The problem at this site was one of mixed chemistry. The target presented a greasy, partly aromatic patch closely bordered by positively charged side chains. A binder therefore had to bury oily surface against the patch while still offering suitable partners to the charges around it.

The target was an RNA 2'-phosphotransferase from Planctomycetota, a member of an enzyme family known for removing a 2'-phosphate from RNA. The binder was a 68-residue helical miniprotein. All structures and binding outcomes described here were computed, not measured in a laboratory.

Target sequence: MVDSPVWLRDRPVYQPSGFRHGGVTTKVLVWVRLCRMNRRLTKISKYLSFILRHHPESIGLKLDAERWASVAELIEKANASGKSITLEQVQQVVAKNEHRIFSFSDDQARIRCT

Starting binder sequence: SDDEFLQYFDPEQTREFRRRARILRRHGISAERRREVLKKIVLAIITNDDEEVWLRAADNLVAEAIAQ

Folding the sequences together gives this model.
Amino acid sequence: MVDSPVWLRDRPVYQPSGFRHGGVTTKVLVWVRLCRMNRRLTKISKYLSFILRHHPESIGLKLDAERWASVAELIEKANASGKSITLEQVQQVVAKNEHRIFSFSDDQARIRCT
Amino acid sequence: SDDEFLQYFDPEQTREFRRRARILRRHGISAERRREVLKKIVLAIITNDDEEVWLRAADNLVAEAIAQ
Repeated sequence: MVDSPVWLRDRPVYQPSGFRHGGVTTKVLVWVRLCRMNRRLTKISKYLSFILRHHPESIGLKLDAERWASVAELIEKANASGKSITLEQVQQVVAKNEHRIFSFSDDQARIRCT
Repeated sequence: SDDEFLQYFDPEQTREFRRRARILRRHGISAERRREVLKKIVLAIITNDDEEVWLRAADNLVAEAIAQ
């Protein structure tokens, strides 16, 4: 199947067949939950990339000379500023790596955005 | 350029962001000062799901910059 355009990838590609006539099925509930999670991860990805590229000082985040940040510090500082980001979500963002912009260090303790 | 940040936006966010950038330019806000204001507007857009909330934040940032 041909890949969708980048701007379309944040939208549900296809709804499960099934149904409008008896209320919400388990399949529809799962699909809705997955769409909400995917949208959340996309928002976290945009936030992390913007902070790491352009505005680490807005949350007091320190980058080293090669622009690596501590993952623990990133999460701590982002959440102190009002976000609710978990390590699992950061790992999921990097694993998805939409647009291939994130890197973890070998021990995954540090993160960088290109 | 003021379009440096558009990769973070959908089409509606792009239109509203460009509108605010244009207002800042028309009021003579320097490129350097404008960039700092626009970075704050980017944060407002990407951290708020509610369009009314981020539009209000963006308008407040523009008004504050012009008042200085």

On the target, Tyr47, Phe50, Ile51 and Ile59 supplied the greasy surface, and Arg40, Lys43, Lys46, Arg53 and Lys83 the positive charge. The binder met them mainly with helices 1 and 3. From helix 1, its Phe5 and Tyr8 lay against the target's Phe50 and His54, while its Gln7 hydrogen-bonded to Arg53. From helix 3, its Lys39, Val42, Leu43 and Ile46 gathered around Phe50. In the loop that followed, its Asp49 paired with Lys43. This starting design was the first baseline.

## Mutant 1: positions 43 and 46

This mutant carried two mutations in binder helix 3: leucine 43 to phenylalanine and isoleucine 46 to leucine. Leu43 had rested on the target's Phe50, and Ile46 on Tyr47 and Phe50.

It was a far better predicted binder than the baseline. Phe43 now lay against the target's Ile51, Ser58 and Ile59. Leu46 kept its two neighbors, and its backbone hydrogen-bonded to Lys83. The larger aromatic ring at 43 probably covered more greasy surface, though the two mutations were not separated. This mutant became the baseline.

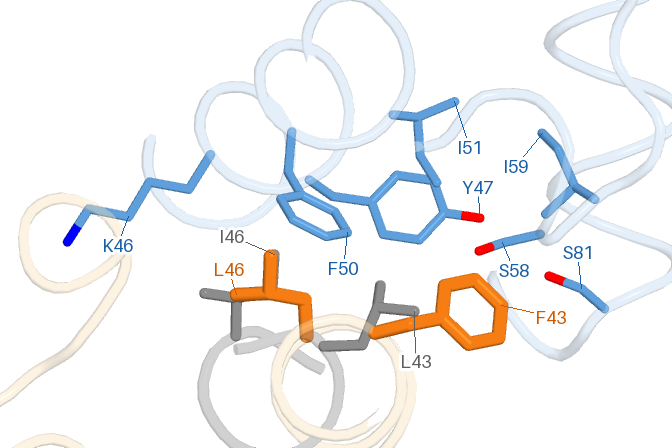
Leucine 43 to phenylalanine and isoleucine 46 to leucine, with the old side chains in gray, the new ones in orange and target residues including Tyr47, Phe50, Ile51 and Ile59 in blue. These views use one predicted model apiece and draw its polar contacts as dashes; some don't hold up in repeat predictions, and the text doesn't count them.

## Mutant 2: positions 4 and 42

The mutations were glutamate 4 to tyrosine, in helix 1, and valine 42 to leucine, in helix 3. Glu4 had only grazed the target's His54, whereas Val42 sat against Phe50.

The pair was predicted to be strongly deleterious, and the model gave no trustworthy placement for the binder. Both new side chains were bulkier, so crowding is possible, but nothing showed which one mattered. The baseline stayed as it was.

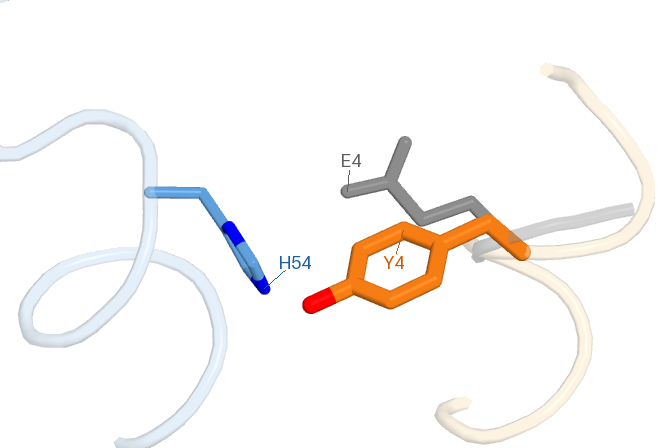
Glutamate 4 to tyrosine, shown with target His54.

## Mutant 3: positions 8 and 39

Here the mutations were tyrosine 8 to tryptophan and lysine 39 to tyrosine. Tyr8 had nestled among the target's Lys46, Ser49, Phe50 and His54, with a hydrogen bond to His54. Lys39 had lain along His55.

The modelled interaction became much weaker, and no reliable pose emerged from which to read new contacts. Tryptophan is aromatic like tyrosine but larger, so the space around position 8 may have been limited. The change at 39 could equally have contributed. The baseline was unchanged.

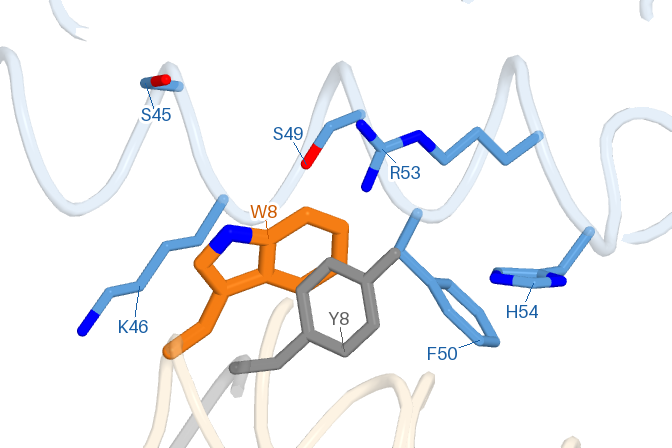
Tyrosine 8 to tryptophan, laid onto the baseline's pose, with target residues including Lys46, Phe50 and His54.

## Mutant 4: positions 9 and 46

This mutant combined phenylalanine 9 to valine, in a loop, with leucine 46 to tryptophan. Phe9 had made only slight contact with the target's Lys46. Leu46 had covered Tyr47 and Phe50, its backbone bonded to Lys83.

The combination was computed to be highly unfavorable. Trp46 kept all the old contacts and added Lys46, and the backbone of Val9 hydrogen-bonded to Lys46. Elsewhere, the binder's Phe5 came away from Phe50 and its Phe43 from Ile51. The bulk of tryptophan may have disturbed these neighbors. The earlier baseline was kept.

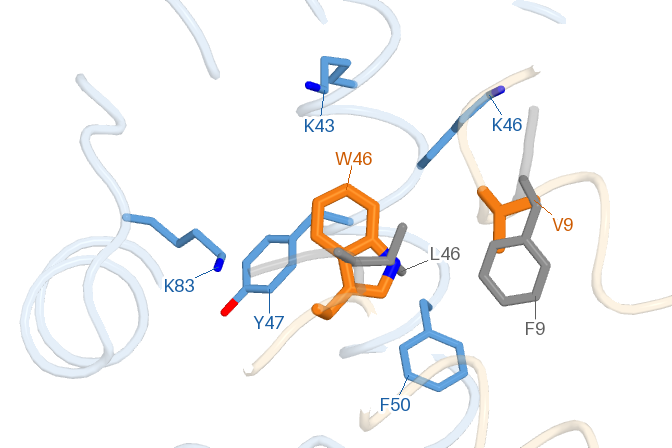
Leucine 46 to tryptophan and phenylalanine 9 to valine, with target residues including Lys46, Tyr47, Phe50 and Lys83.

## Mutant 5: positions 7 and 17

Glutamine 7 was mutated to glutamate in helix 1, and phenylalanine 17 to tyrosine in helix 2. Gln7 had hydrogen-bonded to the target's Arg53, while Phe17 had no steady contact with the target.

This was a better predicted binder than the baseline. Glu7 formed a salt bridge with Arg53, and Tyr17 still touched nothing on the target. A negative charge facing a positive one is the likeliest reason, although an indirect effect of Tyr17 cannot be excluded. This mutant became the new baseline.

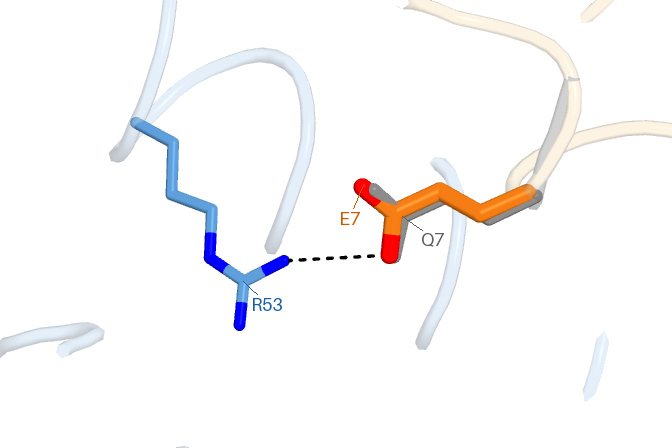
Glutamine 7 to glutamate, shown with target Arg53.

## Mutant 6: positions 36 and 46

The mutations were glutamate 36 to aspartate and leucine 46 to valine, both in helix 3. Glu36 had no steady target contact. Leu46 covered the target's Lys46, Tyr47 and Phe50, with its backbone bonded to Lys83.

The result was a far poorer predicted binder. Val46 kept the backbone bond but, of the three side chains, touched only Tyr47. Valine is smaller than leucine and probably left part of the greasy patch uncovered. The baseline stood.

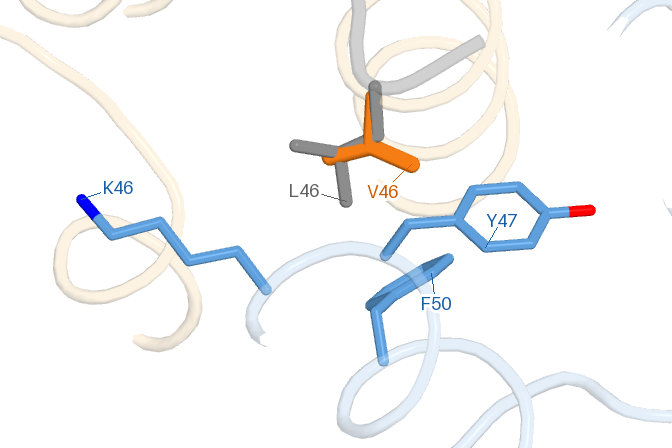
Leucine 46 to valine, with target Lys46, Tyr47 and Phe50.

## Mutant 7: positions 7 and 46

Glutamate 7 was mutated to tyrosine and leucine 46 to phenylalanine. Glu7 had held its salt bridge with the target's Arg53, and Leu46 its contacts with Lys46, Tyr47, Phe50 and Lys83.

Together these were predicted to be strongly deleterious. Phe46 preserved every contact of Leu46, but Tyr7 turned to Lys46 and the salt bridge was gone. Losing that charge pair is a plausible cause, though the larger side chain at 46 may also have cost something. The baseline remained in place.

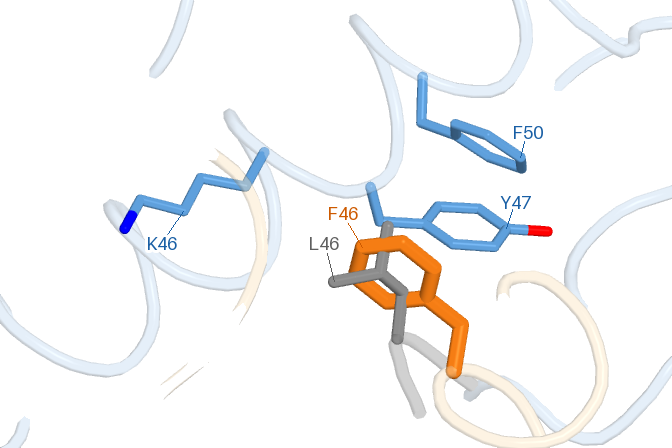
Leucine 46 to phenylalanine, with target Lys46, Tyr47 and Phe50.

## Mutant 8: positions 4 and 39

This mutant carried glutamate 4 to proline and lysine 39 to histidine. Glu4 sat at the fringe near the target's His54, and Lys39 lay across Phe50 and His55.

The modelled interaction got much weaker, with no dependable pose. Histidine is shorter than lysine and usually carries less charge, while proline stiffens the backbone; either could have mattered. The baseline did not change.

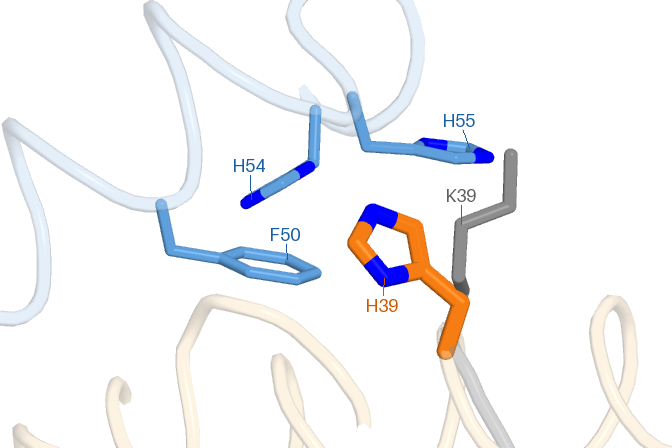
Lysine 39 to histidine, laid onto the baseline's pose, with target Phe50, His54 and His55.

## Mutant 9: positions 4 and 43

The mutations were glutamate 4 to glutamine and phenylalanine 43 to asparagine. Glu4 was a marginal neighbor of the target's His54, whereas Phe43 was buried against Tyr47, Ile51, Ser58 and Ile59.

This was a far poorer predicted binder. Asn43 made only faint contact with Phe50, His55 and Ser58, and Gln4 had no steady partner. A small polar side chain probably suits this greasy pocket badly. The baseline was retained.

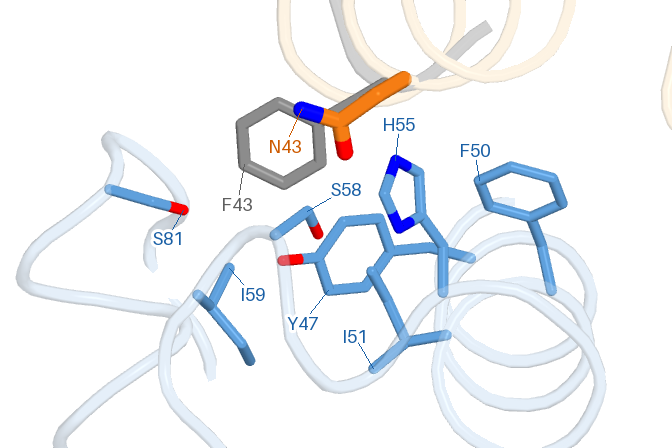
Phenylalanine 43 to asparagine, with target residues including Tyr47, Ile51, Ser58 and Ile59.

## Mutant 10: positions 5 and 49

Phenylalanine 5 was mutated to leucine and aspartate 49 to glutamine. Phe5 had lain against the target's Phe50 and His54, and Asp49 had formed salt bridges with Arg40 and Lys43.

The pair was computed to be highly unfavorable, and the binder could not be placed with confidence. One mutation removed an aromatic ring and the other a negative charge, so either loss might explain the result. The baseline held.

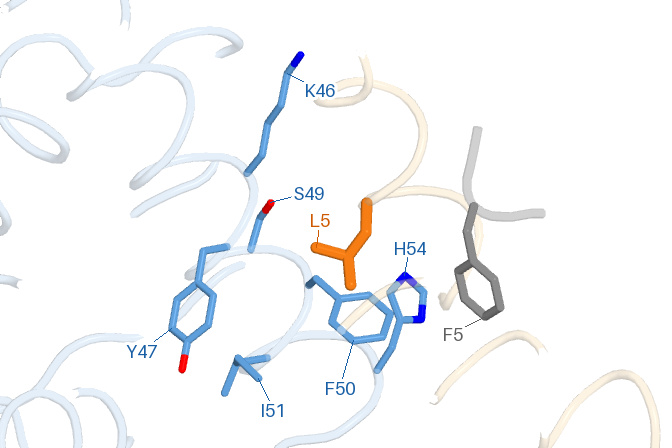
Phenylalanine 5 to leucine, laid onto the baseline's pose, with target residues including Phe50 and His54.

## Mutant 11: positions 8 and 43

This mutant joined tyrosine 8 to arginine with phenylalanine 43 to threonine. Tyr8 had packed among the target's Lys46, Ser49, Phe50 and His54 and hydrogen-bonded to His54. Phe43 had filled the space by Tyr47, Ile51, Ser58 and Ile59.

It was predicted to be strongly deleterious, again without a credible pose. Arginine brought positive charge to an already positive surface, and threonine gave up greasy bulk. The two effects could not be told apart. The baseline was not replaced.

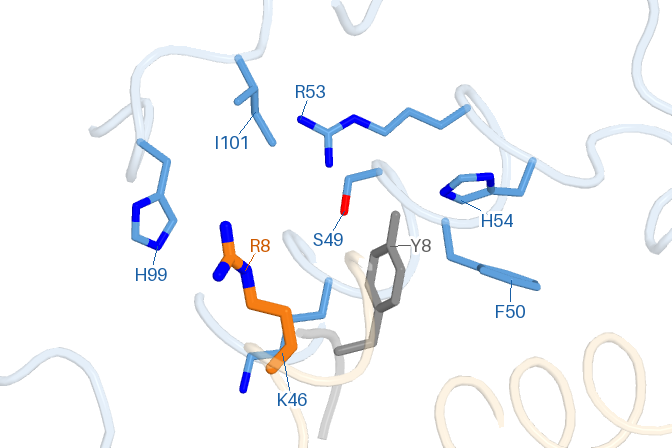
Tyrosine 8 to arginine, laid onto the baseline's pose, with target residues including Lys46, Phe50, Arg53 and His54.

## Mutant 12: positions 27 and 43

Histidine 27, in helix 2, was mutated to asparagine, and phenylalanine 43 to leucine. His27 had no steady contact with the target; Phe43 touched Tyr47, Ile51, Ser58 and Ile59.

This mutant was a poorer predicted binder, though the drop was less severe than a collapse. Leu43 only skimmed Tyr47, Phe50, Ile51 and Ser58. Since position 27 lay away from the target, the loss of the larger aromatic side chain at 43 is the likelier reason. The baseline stayed put.

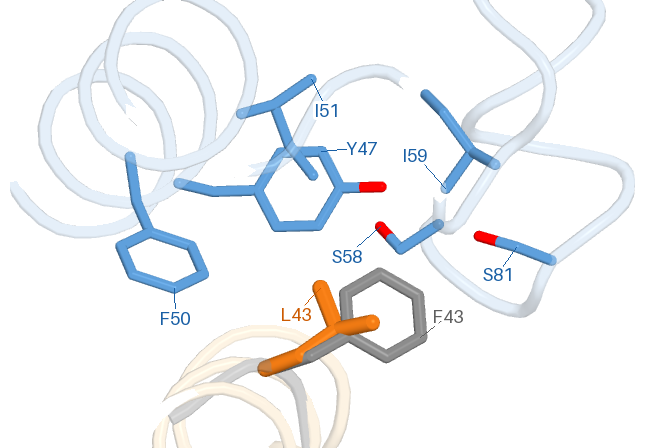
Phenylalanine 43 to leucine, with target residues including Tyr47, Phe50, Ile51 and Ile59.

## Mutant 13: positions 8 and 47

The mutations were tyrosine 8 to phenylalanine and threonine 47 to serine. Tyr8 combined packing on the target's Lys46, Ser49, Phe50 and His54 with a hydrogen bond to His54. Thr47 rested on Gly82.

The modelled interaction got plainly weaker. Phe8 kept all the packing but, having no hydroxyl, lost the hydrogen bond. Ser47 made only weak contact with Tyr47 and Lys83. The lost hydrogen bond may account for the decline, with the smaller serine as a possible contributor. The baseline was kept.

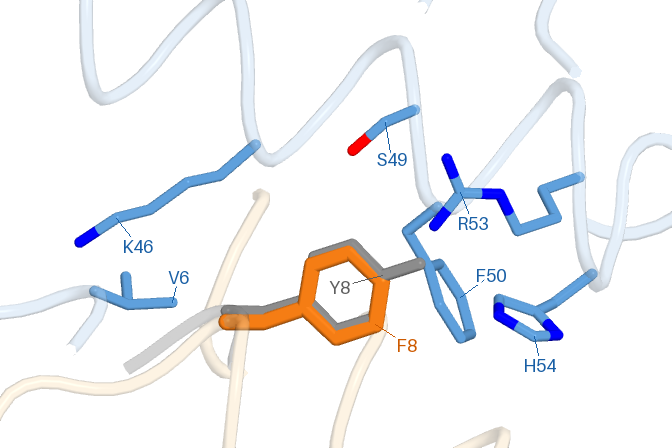
Tyrosine 8 to phenylalanine, with target residues including Lys46, Ser49, Phe50 and His54.

## Mutant 14: positions 5 and 46

Phenylalanine 5 was mutated to isoleucine and leucine 46 to threonine. Phe5 covered the target's Phe50 and His54. Leu46 covered Lys46, Tyr47 and Phe50, its backbone bonded to Lys83.

These mutations gave a far poorer predicted binder with no settled pose. Both sites faced Phe50, and both lost something suited to it: an aromatic ring at 5, greasy surface at 46. The baseline was unaltered.

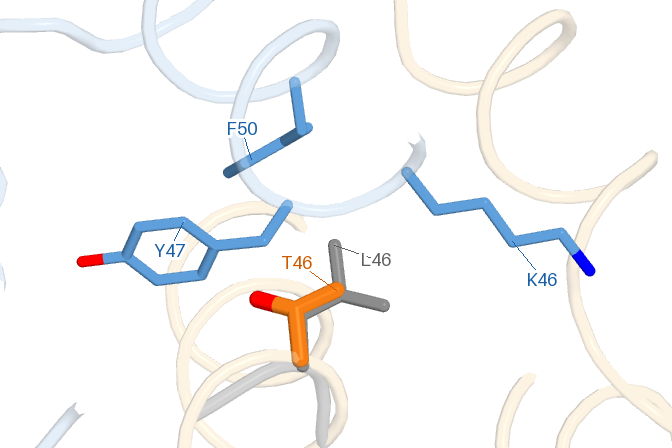
Leucine 46 to threonine, laid onto the baseline's pose, with target Lys46, Tyr47 and Phe50.

## Mutant 15: positions 8 and 46

This mutant paired tyrosine 8 to asparagine with leucine 46 to isoleucine. Tyr8 had its packing around the target's Phe50 and its hydrogen bond to His54; Leu46 had its contacts with Lys46, Tyr47, Phe50 and Lys83.

The prediction was strongly unfavorable, and no pose was reliable enough to interpret. Isoleucine matches leucine in size and greasiness, so the loss of tyrosine's aromatic ring is the more obvious suspect, but it was not tested alone. The baseline carried on.

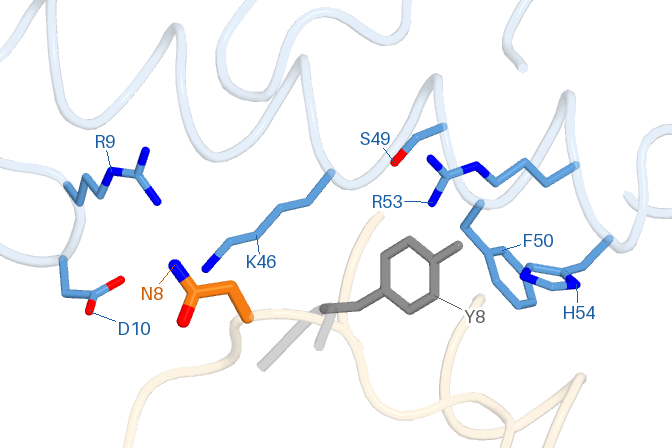
Tyrosine 8 to asparagine, laid onto the baseline's pose, with target residues including Lys46, Ser49, Phe50 and His54.

## Mutant 16: positions 4 and 8

The mutations, both in helix 1, were glutamate 4 to tyrosine and tyrosine 8 to threonine. Glu4 had brushed the target's His54. Tyr8 had packed on Lys46, Ser49, Phe50 and His54 and hydrogen-bonded to His54.

The pair was predicted to be highly deleterious, and the pose was too uncertain to reveal new contacts. Threonine has no ring to set against Phe50, which may be the reason. The baseline persisted.

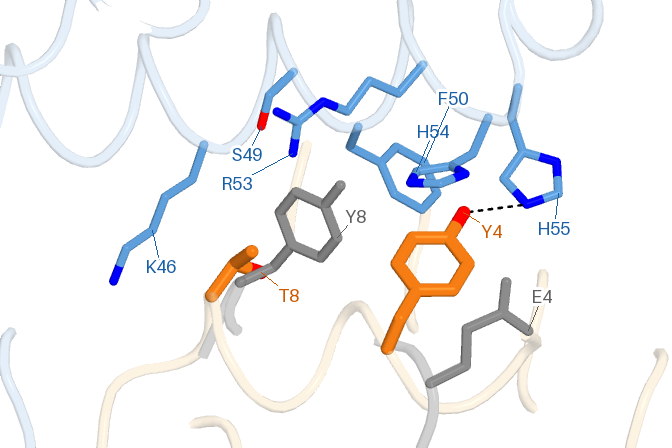
Tyrosine 8 to threonine and glutamate 4 to tyrosine, with target residues including Phe50, His54 and His55.

## Mutant 17: positions 8 and 43

Tyrosine 8 was mutated to arginine, this time with phenylalanine 43 to leucine. The old residues were the aromatic pair seen before: Tyr8 by the target's Phe50 and His54, Phe43 by Tyr47, Ile51, Ser58 and Ile59.

The modelled interaction was much weaker, and the binder shifted on the target. Arg8 packed on Lys46, hydrogen-bonded to Ser49 and made a backbone hydrogen bond to Lys46, but it sat near the like-charged Arg53. Leu43 touched only Phe50. Charge repulsion probably contributed, alongside the smaller side chain at 43. The baseline stayed in force.

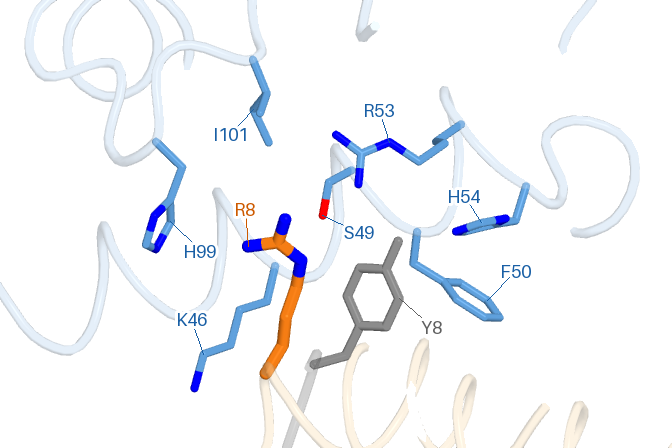
Tyrosine 8 to arginine, with target residues including Lys46, Ser49, Phe50 and Arg53.

## Mutant 18: positions 9 and 42

This mutant carried phenylalanine 9 to glutamate and valine 42 to tyrosine. Phe9 had made slight contact with the target's Lys46, and Val42 had sat against Phe50.

It was a far poorer predicted binder, with no convincing pose. A negative charge near Lys46 might have been expected to help, so the much larger side chain at 42 is one possible culprit; the contacts could not settle it. The baseline was preserved.

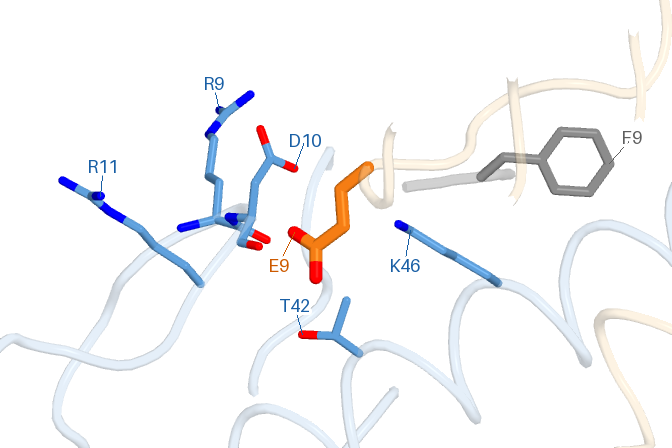
Phenylalanine 9 to glutamate, laid onto the baseline's pose, with target residues including Lys46.

## Mutant 19: positions 4 and 42

The mutations were glutamate 4 to phenylalanine and valine 42 to alanine. Glu4 had barely reached the target's His54, and Val42 had packed on Phe50.

The pair was computed to be about neutral, so the baseline was not replaced. Ala42 still met Phe50, while Phe4 found no steady contact. Around them, the binder's Tyr8 gained a hydrogen bond to Arg53, but its Asp49 lost the salt bridge with Lys43. Such gains and losses may have roughly cancelled.

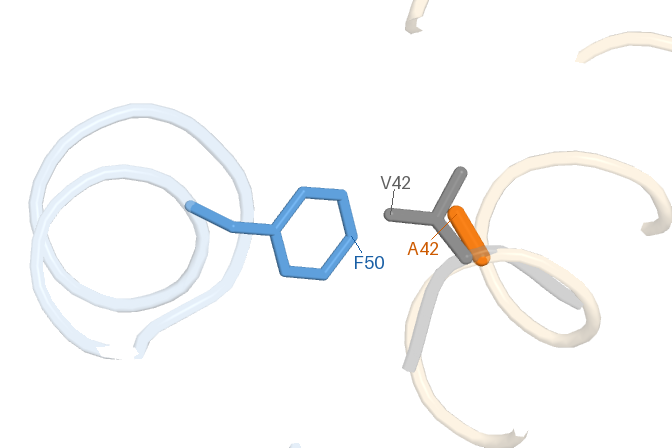
Valine 42 to alanine, shown with target Phe50.

## The best design and what the site favors

The best design overall was the baseline set by mutant 5. It differed from the start by leucine 43 to phenylalanine, isoleucine 46 to leucine, glutamine 7 to glutamate and phenylalanine 17 to tyrosine, and was a far better predicted binder than the starting design.

Final binder sequence: SDDEFLEYFDPEQTREYRRRARILRRHGISAERRREVLKKIVFAILTNDDEEVWLRAADNLVAEAIAQ

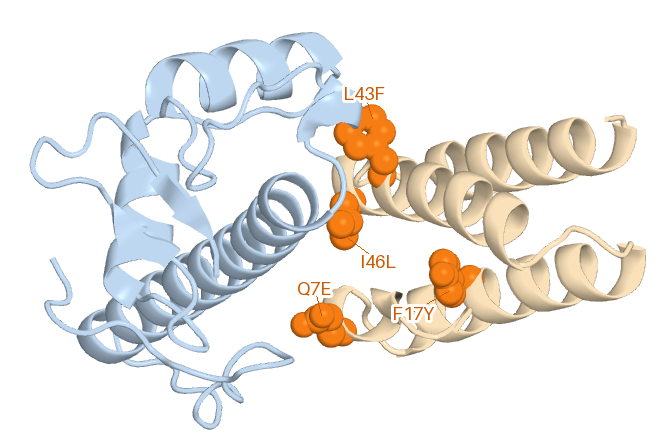
The whole final complex, with the target in pale blue, the binder in pale orange and the side chains that differ from the start as orange spheres.

The predictions favored a greasy, well-fitted center. At binder position 43, phenylalanine suited the target's Tyr47, Ile51 and Ile59; leucine, asparagine and threonine all appeared in poorer mutants. At 46, leucine was the best residue found. Tryptophan, phenylalanine, valine, isoleucine and threonine all came with large losses, even when contacts were kept, so touching more of the target was no guarantee of success.

Helix 1 called for aromatic side chains at 5 and 8. Tyrosine at 8 offered both a ring for Phe50 and a hydrogen bond to His54, and none of its five replacements was favorable. Around the edge, negative charge looked useful: glutamate at 7 for Arg53, and probably aspartate at 49 for Arg40 and Lys43. Arginine at 8 was best avoided near Arg53.

Some lessons remain tentative, because every mutant carried two mutations. Lysine at 39 was never improved on, but its replacements were not tested alone. Position 42 apparently accepted a small greasy residue, while larger ones appeared only in failing pairs. Position 4 offered little to gain: no replacement there made a steady contact. The predictions thus favor keeping the aromatic and leucine core, matching the positive rim with negative charge, and changing one position at a time where the cause is still unclear.